# Nanobody variants against a DUF86 domain-containing protein

The target, a DUF86 domain-containing protein from Promicromonosporaceae (possibly a single domain of it): MTPRTGRLLRDLVDHADAASRLVSRGRTAYDADEMLRYAGEDLLIRLGEAVARIDRDDSSFVDQHPDLGLRRLKDARNLVAHGYDVVDPAIVWTILERHLPMVADRVRRLLDGPARPGGA

The starting nanobody: EVQLVESGGGLVQPGGSLRLSCAASGFTLSDHIMSWVRQAPGKGLEWIGRILYDFGTRYNPSLKSLVTISRDNSKNTLYLQMNSLRAEDTATYYCARDTGGSKRYGVAADIWGQGTTVTVSS

In silico complex, binder last:
Amino acid sequence: MTPRTGRLLRDLVDHADAASRLVSRGRTAYDADEMLRYAGEDLLIRLGEAVARIDRDDSSFVDQHPDLGLRRLKDARNLVAHGYDVVDPAIVWTILERHLPMVADRVRRLLDGPARPGGA
Amino acid sequence: EVQLVESGGGLVQPGGSLRLSCAASGFTLSDHIMSWVRQAPGKGLEWIGRILYDFGTRYNPSLKSLVTISRDNSKNTLYLQMNSLRAEDTATYYCARDTGGSKRYGVAADIWGQGTTVTVSS
Repeated sequence: MTPRTGRLLRDLVDHADAASRLVSRGRTAYDADEMLRYAGEDLLIRLGEAVARIDRDDSSFVDQHPDLGLRRLKDARNLVAHGYDVVDPAIVWTILERHLPMVADRVRRLLDGPARPGGA
Repeated sequence: EVQLVESGGGLVQPGGSLRLSCAASGFTLSDHIMSWVRQAPGKGLEWIGRILYDFGTRYNPSLKSLVTISRDNSKNTLYLQMNSLRAEDTATYYCARDTGGSKRYGVAADIWGQGTTVTVSS
């Protein structure tokens, strides 16, 4: 894993933390407040862009780590950013609430790596 | 070997309904974006819709009221339900493994089925 890939993965985790705070507001609040729906769309775009940059810079990384779920984020971002006259907020919510916590958890484990007893 | 095989096509009367099947082998359908696409005789490809992993489905707005895409993971099979069929729905129907690029006006796919032909005629 390159240092740039590591930085992009940390950015992804930071966006995932923001998304967790959004999701914690609850689906009822999300449905009632267009600003929360707009924030959810922006977070998905940022998450997918981080993956797209990794895919460009370290082209084998995403395919070598399919268990991280990164490809699904990139695909979802592409469809939100490019494919619709109207963004489907239910799809955005499903991704942020169900898929993203698993991705963030697995990315954190990868970035932390196994530590040896007694250090270095 | 990765393969997609469509079936269920045939002759149907106007106003009728038909369900097409797409059986996948060599890969798990739910791990990919899957699309249905059609080609009327002498025409270009027209995207029908896609199933986006387990996140939901999206449809071509001109066809949305007429079609439903579903998937049976236990059979590794994708379905296209079509209702209220008209003569202009006569086409060869393909399922495709979608690569997730820009999709507003078309499909980018790495695996295609051979197609199944639907003819709507009285």

Residues are numbered sequentially along each chain, not by an antibody scheme. All structures and binding effects described here were computed, and none was measured experimentally.

The site lay mainly on two helical stretches of the target, R71 to H82 and I91 to H99, and on the loop between them. It combined charged and polar residues (R72, D75, N78) with nonpolar ones (L79, V86, I91, I95). Each design was built on the best one so far, called the template, and compared with it.

## CDR2 beside target I91

G56→S in CDR2 gave a far poorer predicted binder. The glycine had only grazed target I91, yet with serine the nanobody could not be placed reliably on the target. This position may need a backbone shape peculiar to glycine, or may leave no room for a side chain.

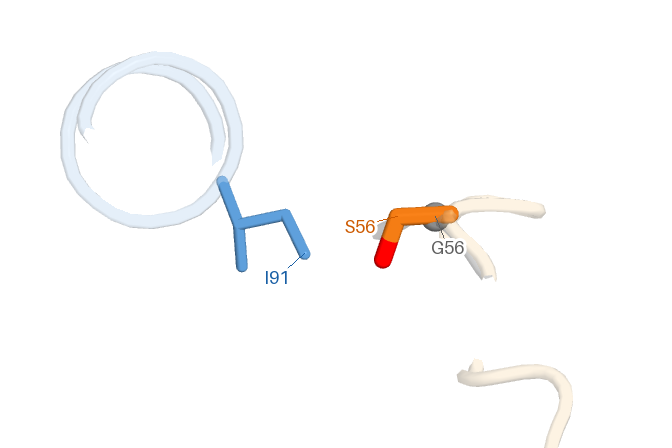
G56→S laid onto the template's pose near target I91, with the old residue gray, the new one orange and the target blue. Dashes in these pictures mark polar contacts in a single prediction; the description keeps to bonds found in a majority of the models.

R58→N was superior by the score and became the template. The arginine had hydrogen-bonded to the backbone of target V86 and rested against I91, whereas the shorter, neutral asparagine only brushed I91. These reduced contacts did not explain the gain.

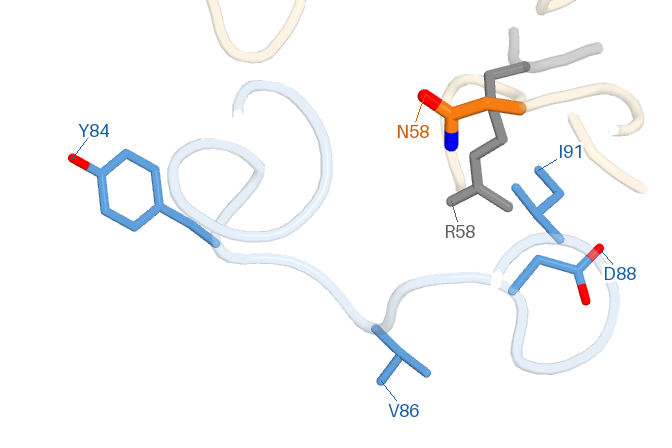
R58→N with target Y84, V86, D88 and I91.

## Around target R72 and D75

G100→Q in CDR3 left predicted binding about the same and was not kept. Like glycine, glutamine made only slight contact with target D75 and N78, so its long polar side chain apparently found no useful partner.

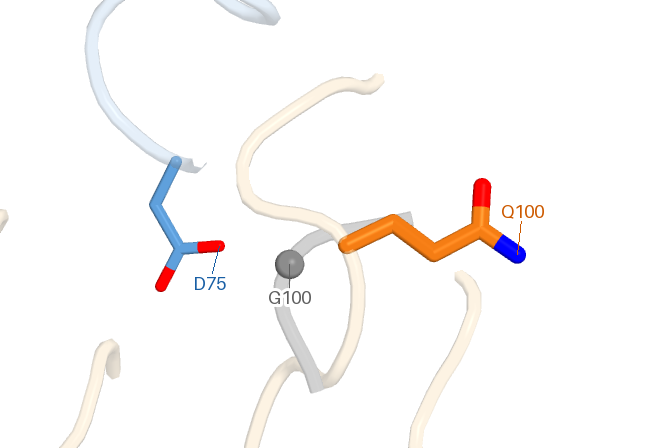
G100→Q beside target D75.

With Y53→Q in CDR2, the design was far inferior by the score. Tyrosine had lain against target R72 and D75 and hydrogen-bonded to D75, while the glutamine variant had no dependable pose. Glutamine can also form hydrogen bonds, so the ring's breadth and the placement of its hydroxyl probably mattered.

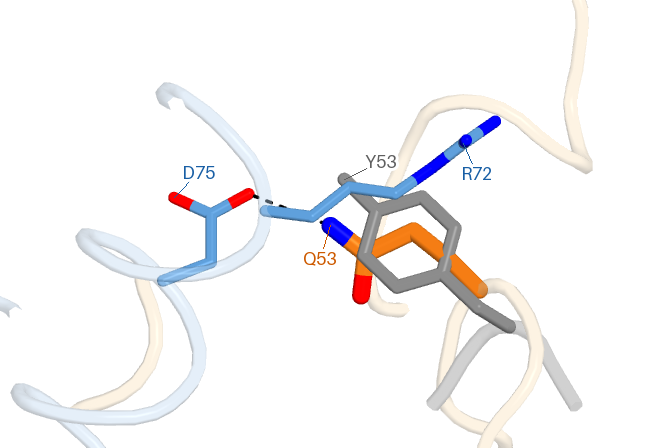
Y53→Q with target R72 and D75.

D31→K in CDR1 and L52→I in CDR2 together scored about level with the template, and neither was retained. Lysine replaced a salt bridge to target R72 with a glancing contact between like charges. Isoleucine kept the packing against target L79 and also reached I91. Either both changes mattered little or they offset each other.

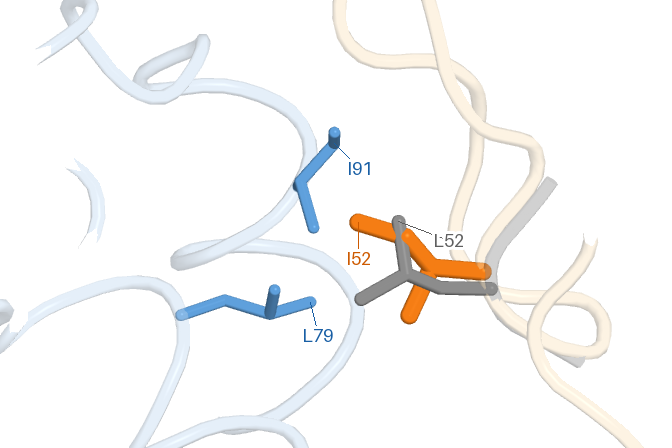
L52→I with target L79 and I91.

The CDR2 pair F55→L and T57→I made a poorer predicted binder. Phenylalanine had spanned target R72, I95 and H99, but leucine held only I95. Position 57 remained marginal, skimming target I91 and no longer D88. Elsewhere, binder P61 gained contact with target V86, and binder D31 lost its salt bridge to R72. Removal of the broad aromatic ring was a plausible cause, although neither mutation was tested alone.

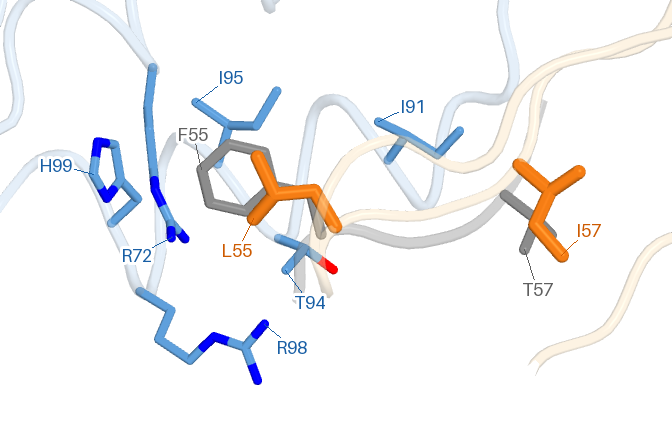
F55→L and T57→I among target R72, I91, T94, I95, R98 and H99.

## CDR2 and CDR3 along the target's helices and loop

Combining L52→V with G100→M produced a better predicted binder, and both mutations were carried forward. Valine preserved the contact with target L79. Where glycine had hardly met the target, methionine settled against N78, L79 and Y84, and its backbone hydrogen-bonded to N78. Binder F55 also picked up target T94. Fuller nonpolar coverage around L79 may have helped, but the gain belonged to the pair.

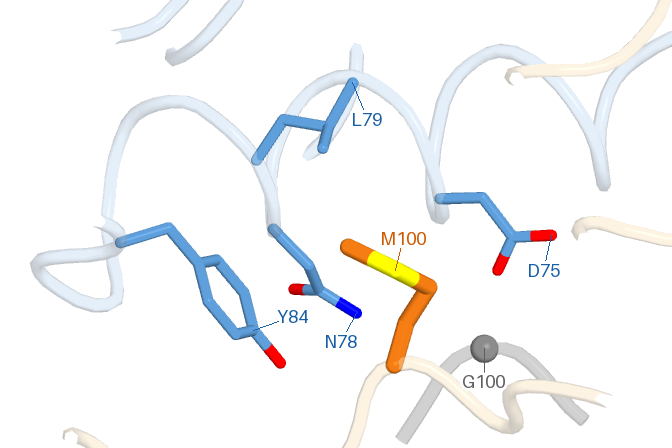
G100→M with target D75, N78, L79 and Y84.

Y53→I with S102→D was far inferior by the score. No convincing complex emerged to replace one in which Y53 had engaged target R72 and D75, and S102 had grazed target H82. Isoleucine has neither ring nor hydroxyl, and the result resembled that of Y53→Q, though the added negative charge could have contributed.

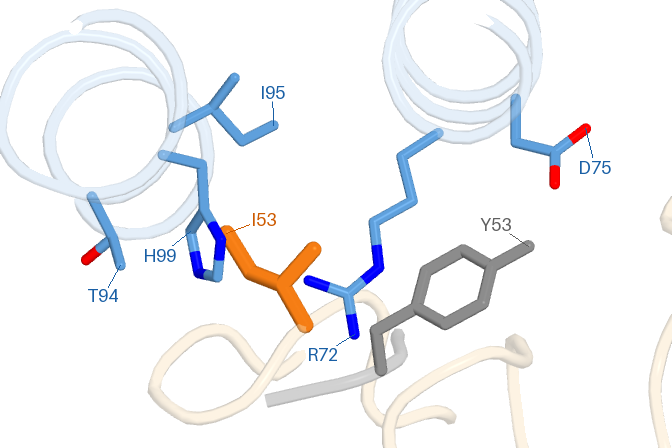
Y53→I with target R72, D75, T94, I95 and H99.

R104→F in CDR3 made no appreciable difference to the score, so the template stood. Neither side chain held a steady contact with the target. Binder framework residue W47 gained packing against target Y84, while binder N58 lost a hydrogen bond to the V86 backbone that it had acquired in this template.

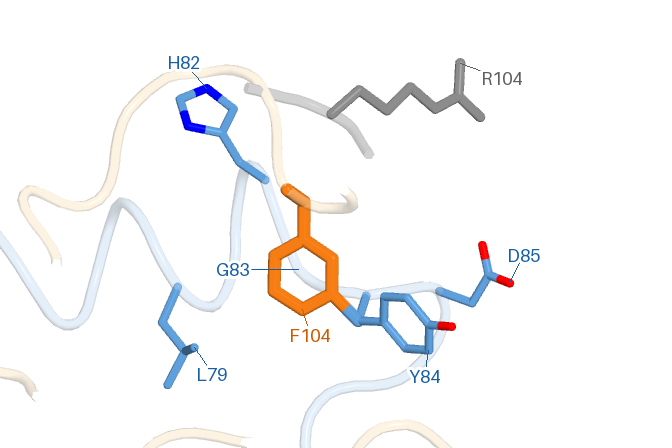
R104→F with target L79, H82, G83, Y84 and D85.

The Y53→K design was a far poorer predicted binder. It gave up the tyrosine's packing and its hydrogen bond to target D75, and no reliable pose remained. Lysine could in principle pair with D75, but its flexible chain was probably a poor substitute for the ring, and its charge may have been unwelcome beside target R72.

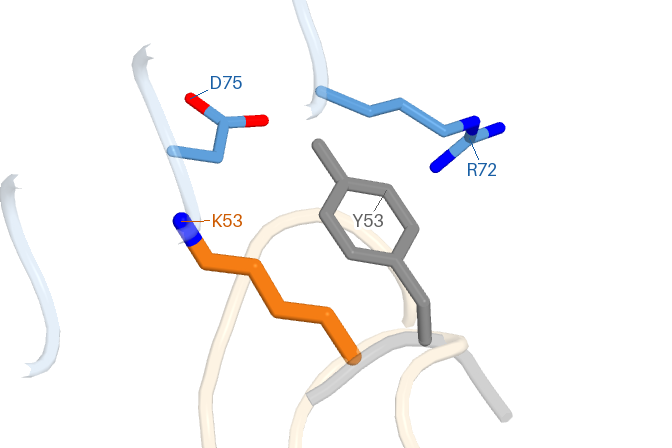
Y53→K with target R72 and D75.

R50→F together with M100→Y was inferior by the score. At position 50, phenylalanine met target L79 and Y84 just as arginine had. Tyrosine at 100 lay against target K74, D75 and N78, giving up methionine's contacts with L79 and Y84 and the backbone hydrogen bond to N78. Binder N58 gained packing against target I91. The bulky ring may have fitted poorly at 100, although removing the charge at 50 could also have been costly.

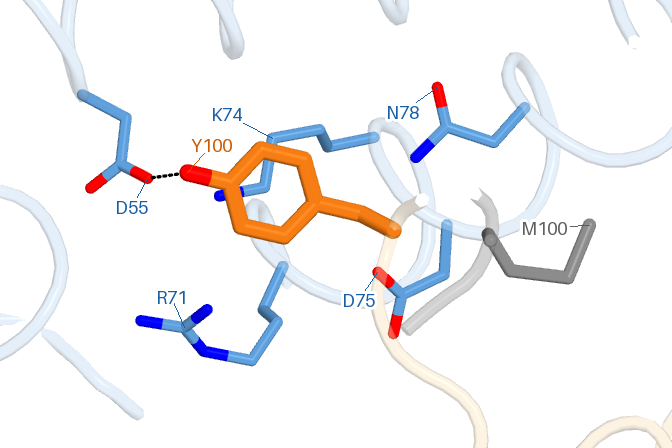
M100→Y, with the old binder laid onto the new pose, among target D55, R71, K74, D75 and N78.

Predicted binding was essentially unchanged by R104→Y, which was set aside. Tyrosine, like arginine and phenylalanine, formed no lasting target contact, suggesting that this position lay outside the working interface.

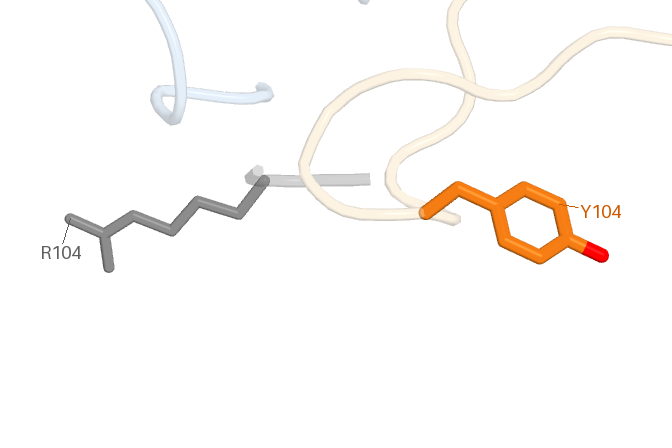
R104→Y, with the old binder laid onto the new pose and no target residue near enough to be drawn.

G56→R yielded a far poorer predicted binder. Glycine's light touch on target I91 gave way to a complex that could not be modelled with confidence. Since small serine and large arginine both did this, the requirement seemed to be for glycine itself.

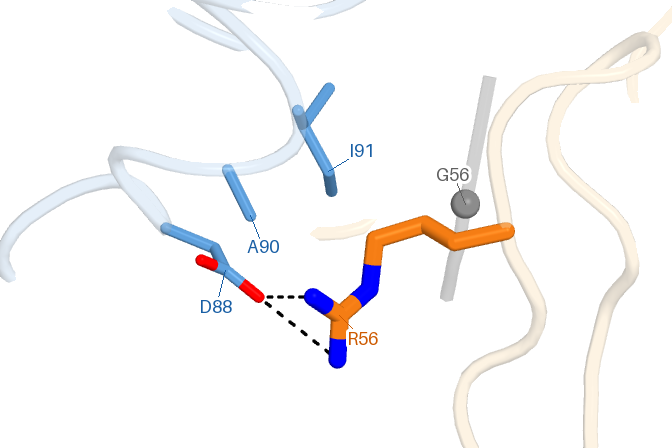
G56→R with target D88, A90 and I91.

M100→P and A108→D, both in CDR3, were jointly superior by the score and entered the template. Proline kept the backbone hydrogen bond to target N78 and the packing against L79, and it leaned on D75 in place of N78 and Y84. Position 108 had no stable target contact before or after. Proline may have stiffened the loop in a suitable shape, but an indirect effect of the aspartate could not be excluded.

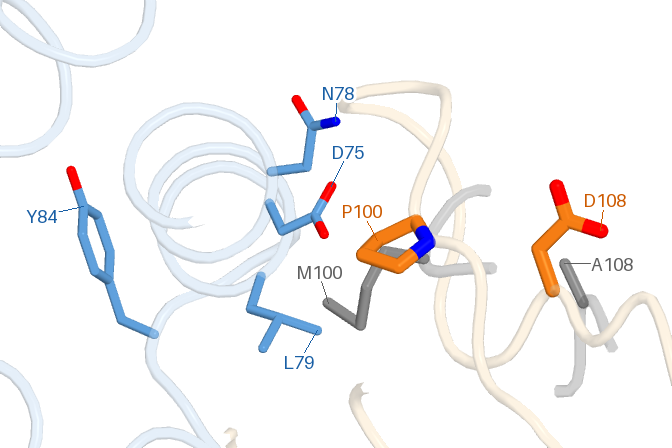
M100→P and A108→D with target D75, N78, L79 and Y84.

The design carrying Y53→A and G106→L was far inferior by the score. Alanine still met target R72 but lacked tyrosine's hydrogen bond to D75. Leucine at 106 just reached target Y84, where glycine had made no steady contact. The drop matched the other Y53 replacements, although this design did not separate the two mutations.

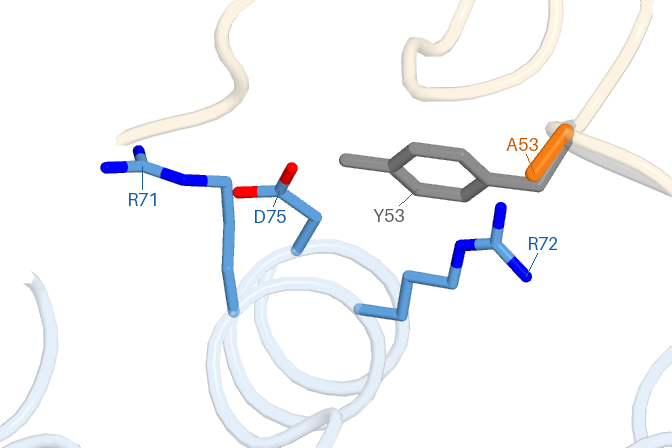
Y53→A with target R71, R72 and D75.

## The whole interface

The best design carried L52→V, R58→N, G100→P and A108→D. It was a far better predicted binder than the starting nanobody, and its interface was modelled with confidence.

Its sequence: EVQLVESGGGLVQPGGSLRLSCAASGFTLSDHIMSWVRQAPGKGLEWIGRIVYDFGTNYNPSLKSLVTISRDNSKNTLYLQMNSLRAEDTATYYCARDTPGSKRYGVDADIWGQGTTVTVSS

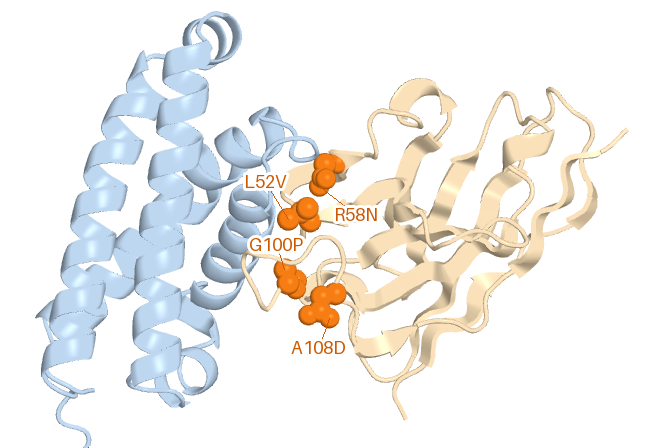
The final complex, with the target pale blue, the binder pale orange and the side chains that differ from the start as orange spheres.

Against this target, the predictions favored an interface carried mainly by CDR2. They preferred tyrosine at 53, lying against target R72 and hydrogen-bonding to D75, and an aromatic ring at 55, covering target R72, T94, I95 and H99. Between them, acidic binder D54 formed a salt bridge with target R72 and a backbone hydrogen bond with R98, though it was never varied. At 58, neutral asparagine was preferred to arginine, and in the final model it hydrogen-bonded to the target's V86 backbone and rested against V87 and I91.

Target L79 was surrounded by binder I33, R50, V52 and P100, while binder W47 covered target V86. The favored designs had an aliphatic side chain at 52 and methionine or proline at 100, with a backbone hydrogen bond to target N78. Both gains involving position 100 came with a second mutation.

The predictions argued most strongly against replacing binder Y53 or adding a side chain at G56. The combinations of F55→L with T57→I and of R50→F with M100→Y were also disfavored, and aromatic residues at 104 offered no predicted advantage.